Client: The site centres on a phenylalanine at the end of a strand in Gar1, an H/ACA RNA-protein complex protein from a Methanomicrobia archaeon.

The target is: MATKGKRLGTVLHVLNDQVIVRSGKLNIKRVLNATVVTAEKQQIGTVYDVFGPVGHPYVSIKVFASVKREELPQMTVFLR

My starting antibody Fv is: VH: EVKLQESGPSLVKPSQTLSLTCSVTGDGVNSPVNSWIRQFPGNRLEYMGFVLTNGETHYNPSLKSRISITRDTSKNQYYLDLNSVTTEDTAVYYCANGVPGYWGQGTTVTVSS VL: DIELTQSPATLSVTPGNSVSISCRASQSSTDDGGRDRVFWYQQKSHESPRLLIKYLDRLVSGIPSRFSGSGSGTDFTLSINSVETEDLAVYFCQQTDNEGRTFGGGTKLEIK

Here is the predicted structure of the unmutated complex.
């Protein structure tokens, strides 16, 4: 287990090519445009926006076209 | 291209509930985030809150006792209810999709007796 | 609880010159590793606001590169390099914290 990604949060829901994750505190400089992966290291997309309360933000992820988006709700996702 | 259109009454009496609808149409992706922002006479902007497509909301604390933002995903519509309005609620009301995202044209609401 | 003070209230400039618009927060936002949730909007007459800059210094796709954002702590700046006549507008800053979202009062940019 070489590199362990930081847990971003759990996928709340999906709309089209975006998913929303509820997260804990984030470092915006490190998170924006970061690649997001599943626990199995599958790349699912990149962080697009961060909004809501600073201590418990919502994170919008633009999902890659190849990803089966209907499988994402309730998954825990990580920053690569 | 995503298009947003606000609709509702242009005149509301004090103490009543202001109810507005945001209709989202057009090509492209709807963001799961819809928000309401208002602009008072004199240009001051106030962020009112948002709703996610799953129904979760976050409201400006100054409005939390009076505001409700809801949605009907089957109609691609989002709603603002602001209770117990006063003349200080007179503003242009915008809906927006995404954060920051697409903005509607705005609808002017006057609160007057 | 953050109040944002923009200055100047009005700014008049000859096309081709550069300007800076200041936005000052009454207190620092909650720190999460240096993040600054500062946004800048442009609003032309009879139009809705348009986002120019997100997260302090990230230019939105499609916005001219003559616009830039900078700052830290409580002091933030929107810079417009070589102003063009279409830049006539009111400009707003916005900052987010755990308690809410605050807009500045606006700066009107006039073209001489």
């Amino acid at each position: 287990m070489a590199t362990k990604g930081k847990r971003l949060g759990t996928v709340l829901h999906v709309l089209n090519d975006q998913v929303i994750v509820r997260s804990g505190k984030l470092n915006i400089k490190r998170v924006l445009n970061a690649t997001v992966v599943t626990a199995e290291k599958q790349q699912i997309g990149t962080v697009y926006d961060v909004f809501g309360p600073v201590g418990h933000p919502y994170v919008s992820i633009k999902v890659f076209a190849s990803v089966k988006r209907e499988e994402l709700p309730q998954m825990t996702v990580f920053l690569r | 291209e995503v298009k947003l259109q606000e609709s509702g009454p242009s005149l509301v009496k004090p103490s009543q509930t202001l109810s507005l609808t945001c209709s989202v149409t057009g090509d492209g992706v709807n963001s799961p985030v819809n928000s309401w922002i208002r602009q008072f006479p004199g240009n001051r902007l106030e962020y009112m809150g948002f709703v996610l497509t799953n129904g979760e909301t976050h409201y400006n604390p100054s409005l939390k006792s009076r505001i409700s933002i809801t949605r009907d995903t089957s109609k691609n519509q989002y709603y603002l209810d602001l209770n117990s309005v006063t003349t200080e609620d007179t503003a242009v009301y915008y809906c927006a999709n995404g954060v920051p995202g697409y903005w509607g044209q705005g609808t002017t609401v006057t609160v007057s007796s | 609880d953050i109040e944002l003070t923009q200055s100047p209230a009005t700014l008049s400039v000859t096309p081709g010159n550069s300007v800076s618009i200041s936005c000052r927060a009454s207190q620092s936002s909650t720190d999460d590793g240096g993040r600054d949730r500062v946004f800048w909007y442009q609003q032309k007459s009879h139009e809705s606001p348009r986002l120019l800059i997100k997260y302090l210094d990230r230019l939105v796709s499609g916005i001219p590169s003559r616009f830039s954002g900078s700052g830290s702590g409580t002091d933030f700046t929107l810079s417009i390099n070589s102003v063009e006549t279409e830049d006539l507008a009111v400009y707003f800053c916005q900052q987010t914290d755990n308690e809410g979202r605050t807009f500045g009062g606006g700066t009107k940019l006039e073209i001489k």

How does it sit?

Consultant: All structures and binding effects here are computed predictions, not measurements. Numbering each chain sequentially, that phenylalanine is target Phe51, met by heavy-chain Val33, Phe50 and Leu52. The light chain reaches the following loop and a patch around target Ile28, Leu32 and Asp49. This design is our first reference.

Client: Evaluate light-chain D32E+R37K against it.

Consultant: It probably underperforms by far. In CDR-L1, Asp32 only grazes the target, while Arg37 hydrogen-bonds to target Gly52's backbone and rests against Val54. The variant has no reliable pose. Lysine keeps the charge but may miss arginine's branched hydrogen-bonding group, though neither edit is isolated.

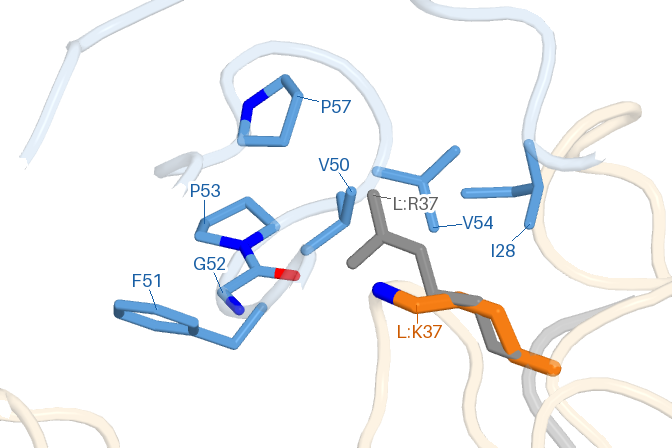
Light-chain R37K near target Gly52 and Val54, with the old side chain gray, the new orange and target residues blue. In every panel, a dashed line is a polar contact in that particular model; the discussion ignores those that don't recur across predictions.

Client: Rate heavy-chain V33L + light-chain D36Y.

Consultant: Beneficial, most likely, and both carry forward. Heavy-chain Leu33 meets target Phe51 as valine does. Light-chain Asp36 has no stable contact, whereas tyrosine lies against target Ile28 and Lys29, and light-chain Asp57 gains a salt bridge to that lysine. Covering this helix plausibly helps, but the credit belongs to the pair.

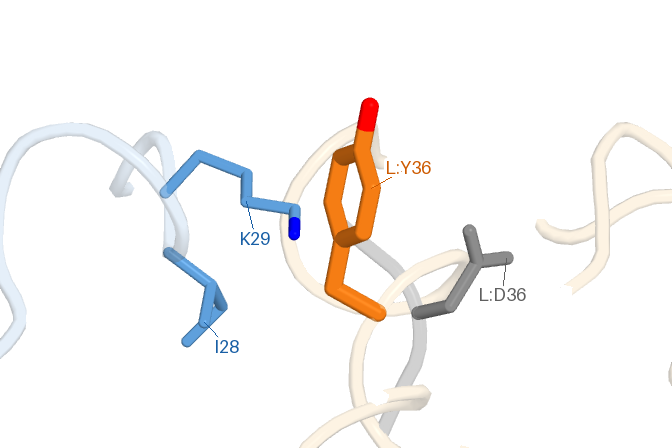
Light-chain D36Y beside target Ile28 and Lys29.

Client: Characterise the effect of heavy-chain T53S.

Consultant: Favourable: predicted binding improves, making this the reference. In CDR-H2, serine keeps threonine's hydrogen bond to target His13 and its contact with Leu15, so the methyl seems dispensable. Two packing contacts disappear elsewhere, and the contacts leave the gain unexplained.

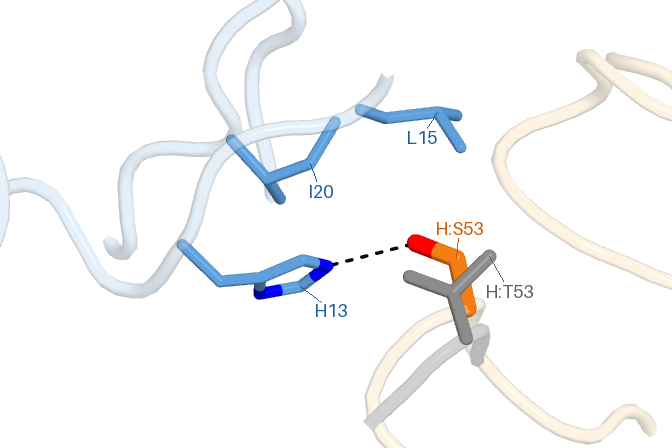
Heavy-chain T53S with target His13 and Leu15.

Client: How does light-chain R37H+Y55G compare?

Consultant: It probably falls far below the reference, with no dependable pose. Arg37 now bonds to the target backbone at both Gly52 and Pro53. Tyr55, in CDR-L2, lies against target Ile28 and Leu32 and hydrogen-bonds to Asp49 and the Val50 backbone. Histidine is shorter and glycine has no side chain, so both anchors may be lost.

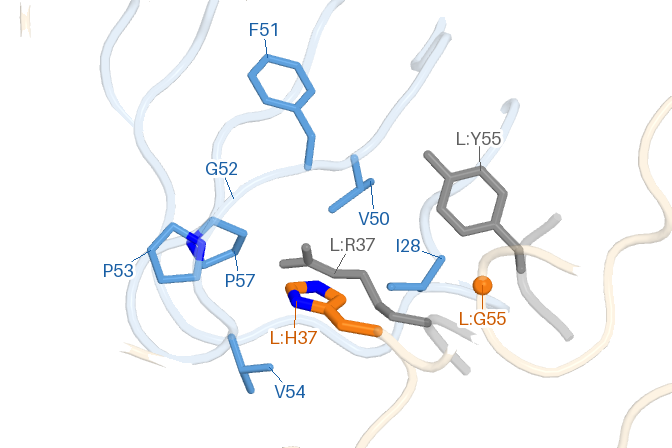
Light-chain R37H+Y55G, with target Ile28, Val50, Gly52 and Pro53.

Client: How would you rate light-chain Y55F+R58Y?

Consultant: Harmful, most likely. Phe55 keeps the hydrophobic packing but, lacking a hydroxyl, loses the hydrogen bonds to target Asp49 and Val50. Tyr58 meets target Leu32 just as arginine does. That points to the hydroxyl, without ruling out the second edit.

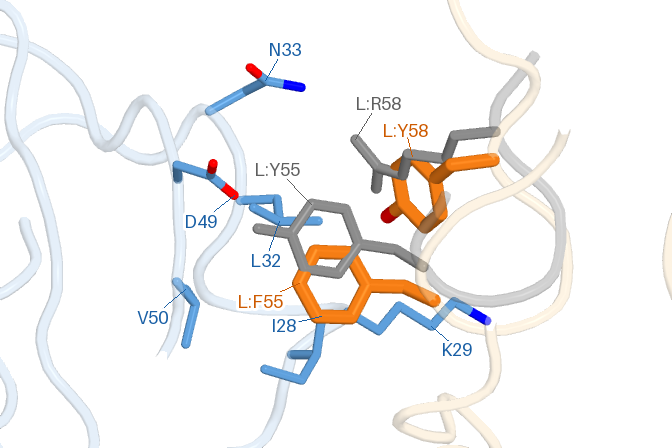
Light-chain Y55F+R58Y near target Leu32, Asp49 and Val50.

Client: Characterise heavy-chain S53R + light-chain T96S.

Consultant: Unfavourable: predicted binding suffers. Heavy-chain Arg53 still touches target Leu15 but gives up serine's hydrogen bond to His13, perhaps being too long for it. Light-chain position 96, in CDR-L3, only skims the target either way.

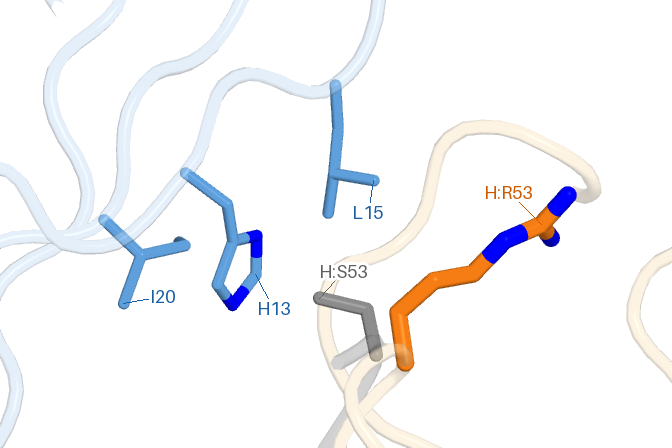
Heavy-chain S53R near target His13 and Leu15.

Client: Evaluate heavy-chain N54S + light-chain D31R.

Consultant: It probably underperforms the reference. Heavy-chain Asn54 rests on target His13, a contact the shorter serine lacks. Light-chain Asp31 forms a salt bridge with target Lys25, while arginine carries the same charge as that lysine and merely brushes Val54. Either loss could matter.

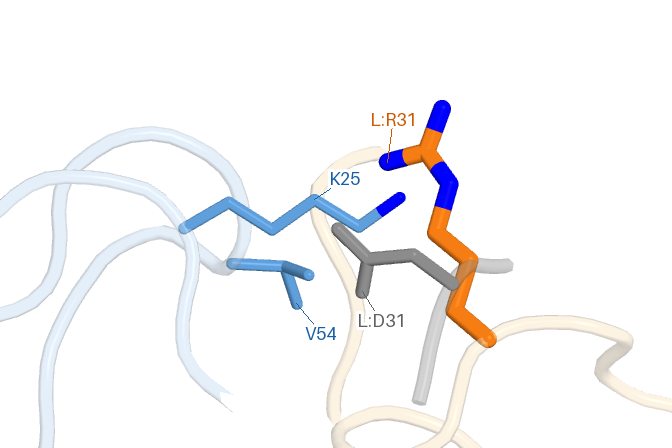
Light-chain D31R with target Lys25 and Val54.

Client: Rate heavy-chain L33F + light-chain Y55K.

Consultant: Very harmful, most likely, and no trustworthy pose emerges. Phenylalanine may crowd the place where heavy-chain Leu33 meets target Phe51. Lysine could in principle pair with target Asp49, but it lacks the ring that light-chain Tyr55 sets against Ile28 and Leu32.

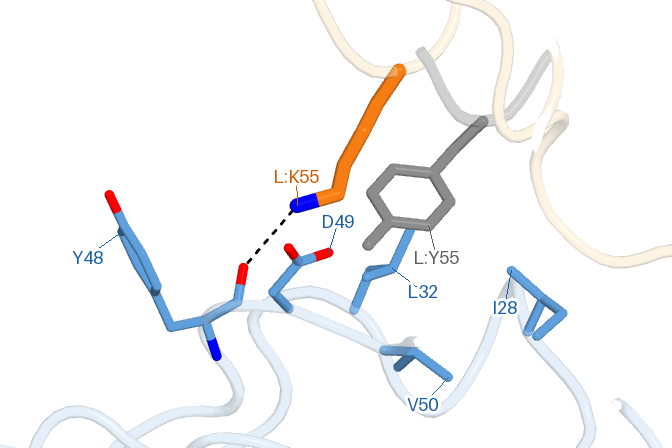
Light-chain Y55K near target Ile28, Leu32 and Asp49.

Client: What is the effect of heavy-chain F50P + light-chain R37S?

Consultant: Strongly unfavourable: predicted binding suffers, and the pose is uncertain. Heavy-chain Phe50 and light-chain Arg37 both meet target Gly52 in the reference. Proline removes the aromatic ring and may distort its own strand, while serine is probably too short for arginine's backbone bonds.

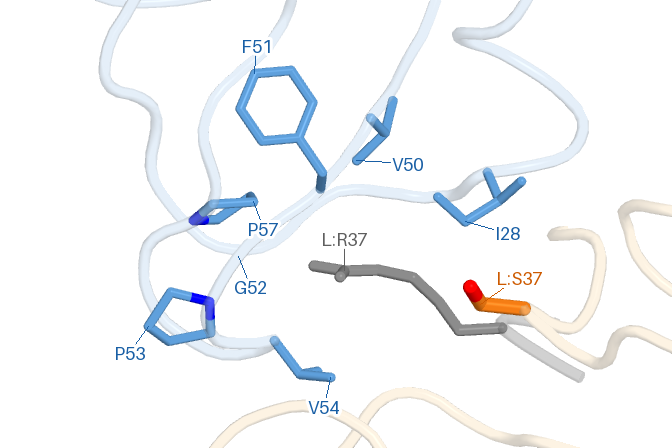
Light-chain R37S, laid onto the reference's pose, near target Phe51, Gly52 and Pro53.

Client: Compare heavy-chain S53F + light-chain R37N with the reference.

Consultant: It probably does far worse. Heavy-chain Phe53 spreads over target His13, Ile20, Phe51 and Tyr58 but cannot make serine's hydrogen bond. Light-chain Asn37 loses arginine's backbone bonds and only grazes target Ile28 and Val54. The extra packing apparently cannot make up for these losses.

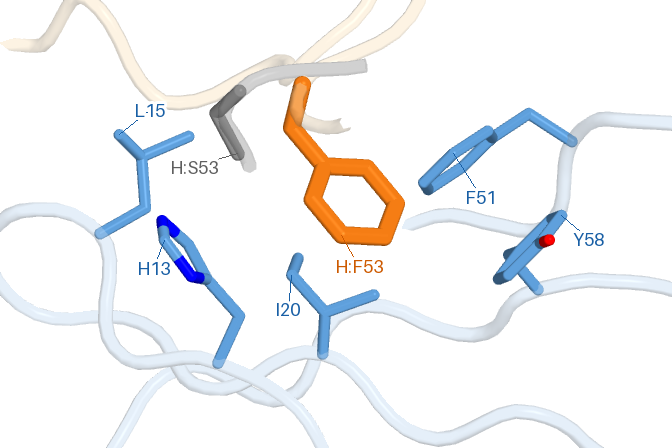
Heavy-chain S53F among target His13, Ile20, Phe51 and Tyr58.

Client: Rate light-chain G34N+Y55L.

Consultant: Harmful, most likely. Gly34 scarcely meets the target, and asparagine finds no lasting partner. Leu55 retains target Leu32 but loses Ile28 and both of tyrosine's hydrogen bonds, suggesting that hydrophobicity alone is insufficient here.

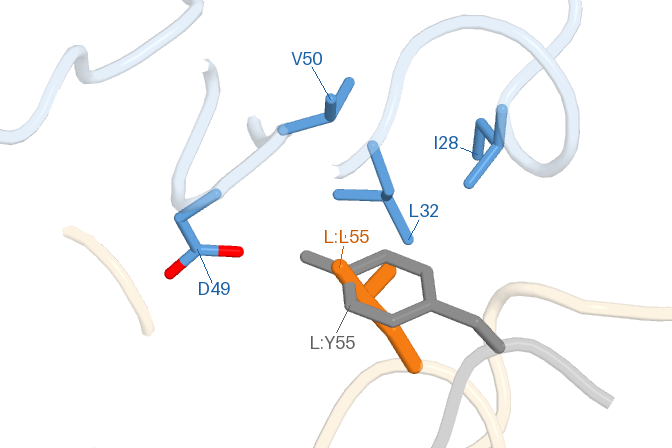
Light-chain Y55L with target Ile28, Leu32, Asp49 and Val50.

Client: Characterise heavy-chain F50L.

Consultant: Strongly unfavourable: predicted binding drops sharply from this edit alone. Phenylalanine lies against target Gly52, while leucine makes no consistent contact. Heavy-chain His58 also loses target Tyr58, and light-chain Arg37 its bond to target Pro53. Glycine leaves the backbone open to a flat ring, which may also steady these neighbours.

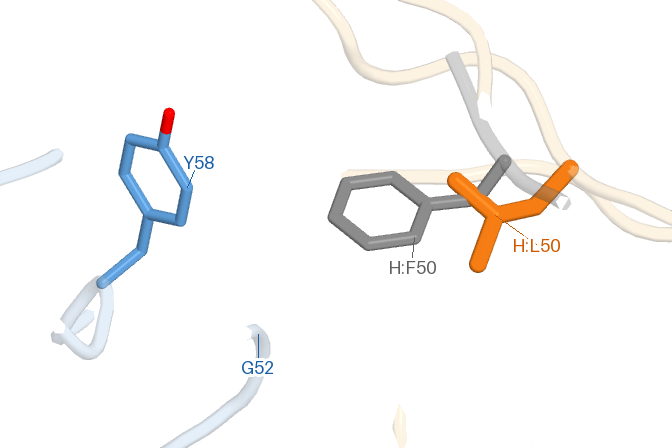
Heavy-chain F50L near target Gly52 and Tyr58.

Client: Evaluate heavy-chain S31N+E56D.

Consultant: It probably outperforms the reference, which it replaces. Asp56 keeps glutamate's hydrogen bond to target Tyr58, and Asn31, like serine, touches the target only lightly. Nearby, the heavy-chain Asn30 backbone gains a bond to target Gln18, and heavy-chain Pro32 and Leu52 gain target Ile20, though Pro32 leaves Phe51. The loops may settle better, but neither edit can be credited alone.

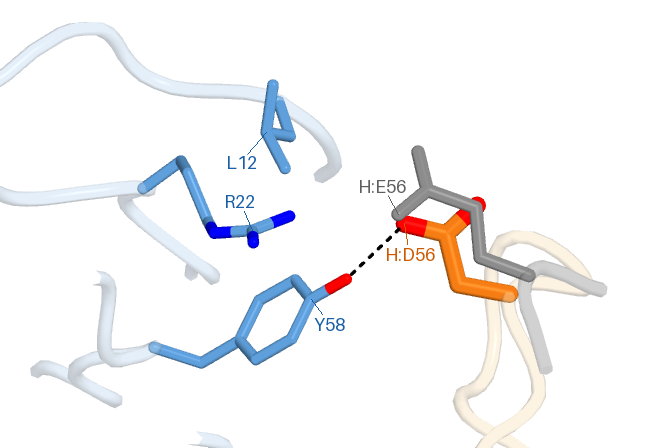
Heavy-chain E56D beside target Tyr58.

Client: Rate light-chain G34I+Y55D.

Consultant: Very harmful, most likely. Position 34 stays marginal. Asp55 loses tyrosine's hydrogen bonds and hardly reaches target Ile28 and Leu32, and its charge may repel target Asp49. Light-chain Tyr36 also leaves target Ile28.

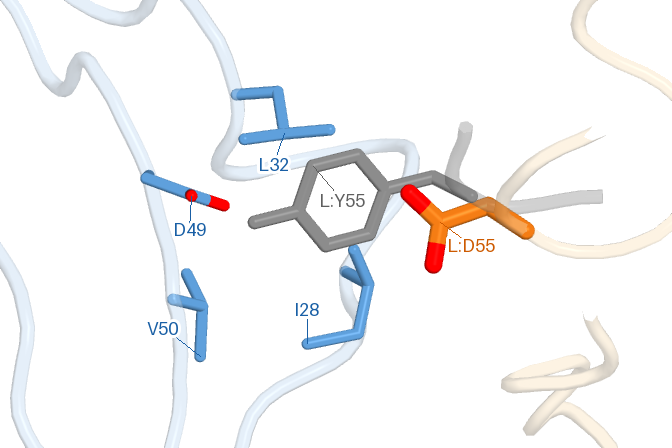
Light-chain Y55D near target Ile28, Leu32 and Asp49.

Client: Characterise heavy-chain N30W + light-chain R58L.

Consultant: Strongly unfavourable: predicted binding suffers. In CDR-H1, Trp30 trades asparagine's hydrogen bonds with target Asn16 and Gln18 for packing against Leu15, so bulk may suit this polar turn poorly. Light-chain Leu58 has less contact with target Leu32 than arginine, and light-chain Tyr36 loses the helix. Either edit could be responsible.

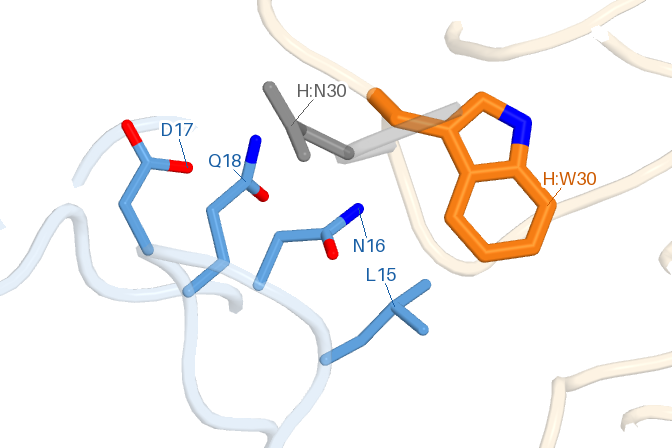
Heavy-chain N30W near target Leu15, Asn16 and Gln18.

Client: Which design comes out best overall?

Consultant: The one carrying heavy-chain S31N+V33L+T53S+E56D and light-chain D36Y. It is predicted to bind far better than the start, with moderate confidence in its interface.

Its sequence is: VH: EVKLQESGPSLVKPSQTLSLTCSVTGDGVNNPLNSWIRQFPGNRLEYMGFVLSNGDTHYNPSLKSRISITRDTSKNQYYLDLNSVTTEDTAVYYCANGVPGYWGQGTTVTVSS VL: DIELTQSPATLSVTPGNSVSISCRASQSSTDDGGRYRVFWYQQKSHESPRLLIKYLDRLVSGIPSRFSGSGSGTDFTLSINSVETEDLAVYFCQQTDNEGRTFGGGTKLEIK

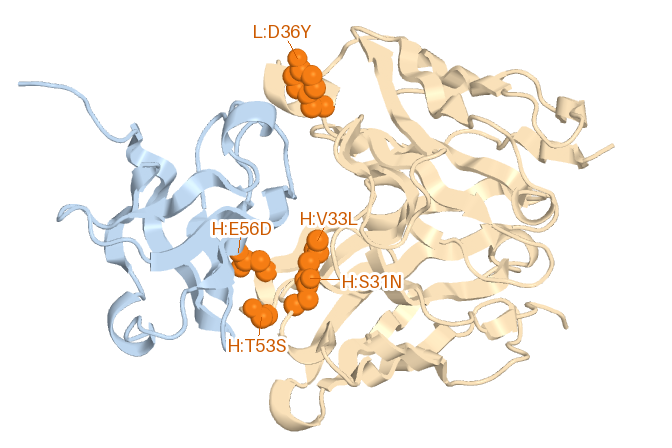
The final complex, with the target pale blue, the binder pale orange and side chains differing from the start as orange spheres.

Client: What does this target want from a binder?

Consultant: The predictions favour enclosing the target's Phe51 and following loop, with leucines at heavy-chain 33 and 52, phenylalanine at heavy-chain 50, and arginine at light-chain 37 bonding to the backbone. Light-chain 55 appears to need tyrosine, offering a ring to target Ile28 and Leu32 and a hydroxyl to Asp49 and Val50. Light-chain Tyr36 adds cover on the target helix.

Around the edges, they favour compact polar residues: heavy-chain Ser53 for target His13, heavy-chain Asn30 for target Asn16, heavy-chain Asp56 for target Tyr58, and light-chain Asp31 near target Lys25. They argue against bulk at heavy-chain 30 or 53, a positive charge at light-chain 31, and replacing heavy-chain Phe50, light-chain Arg37 or light-chain Tyr55. Of those warnings, only the one for Phe50 rests on an isolated edit.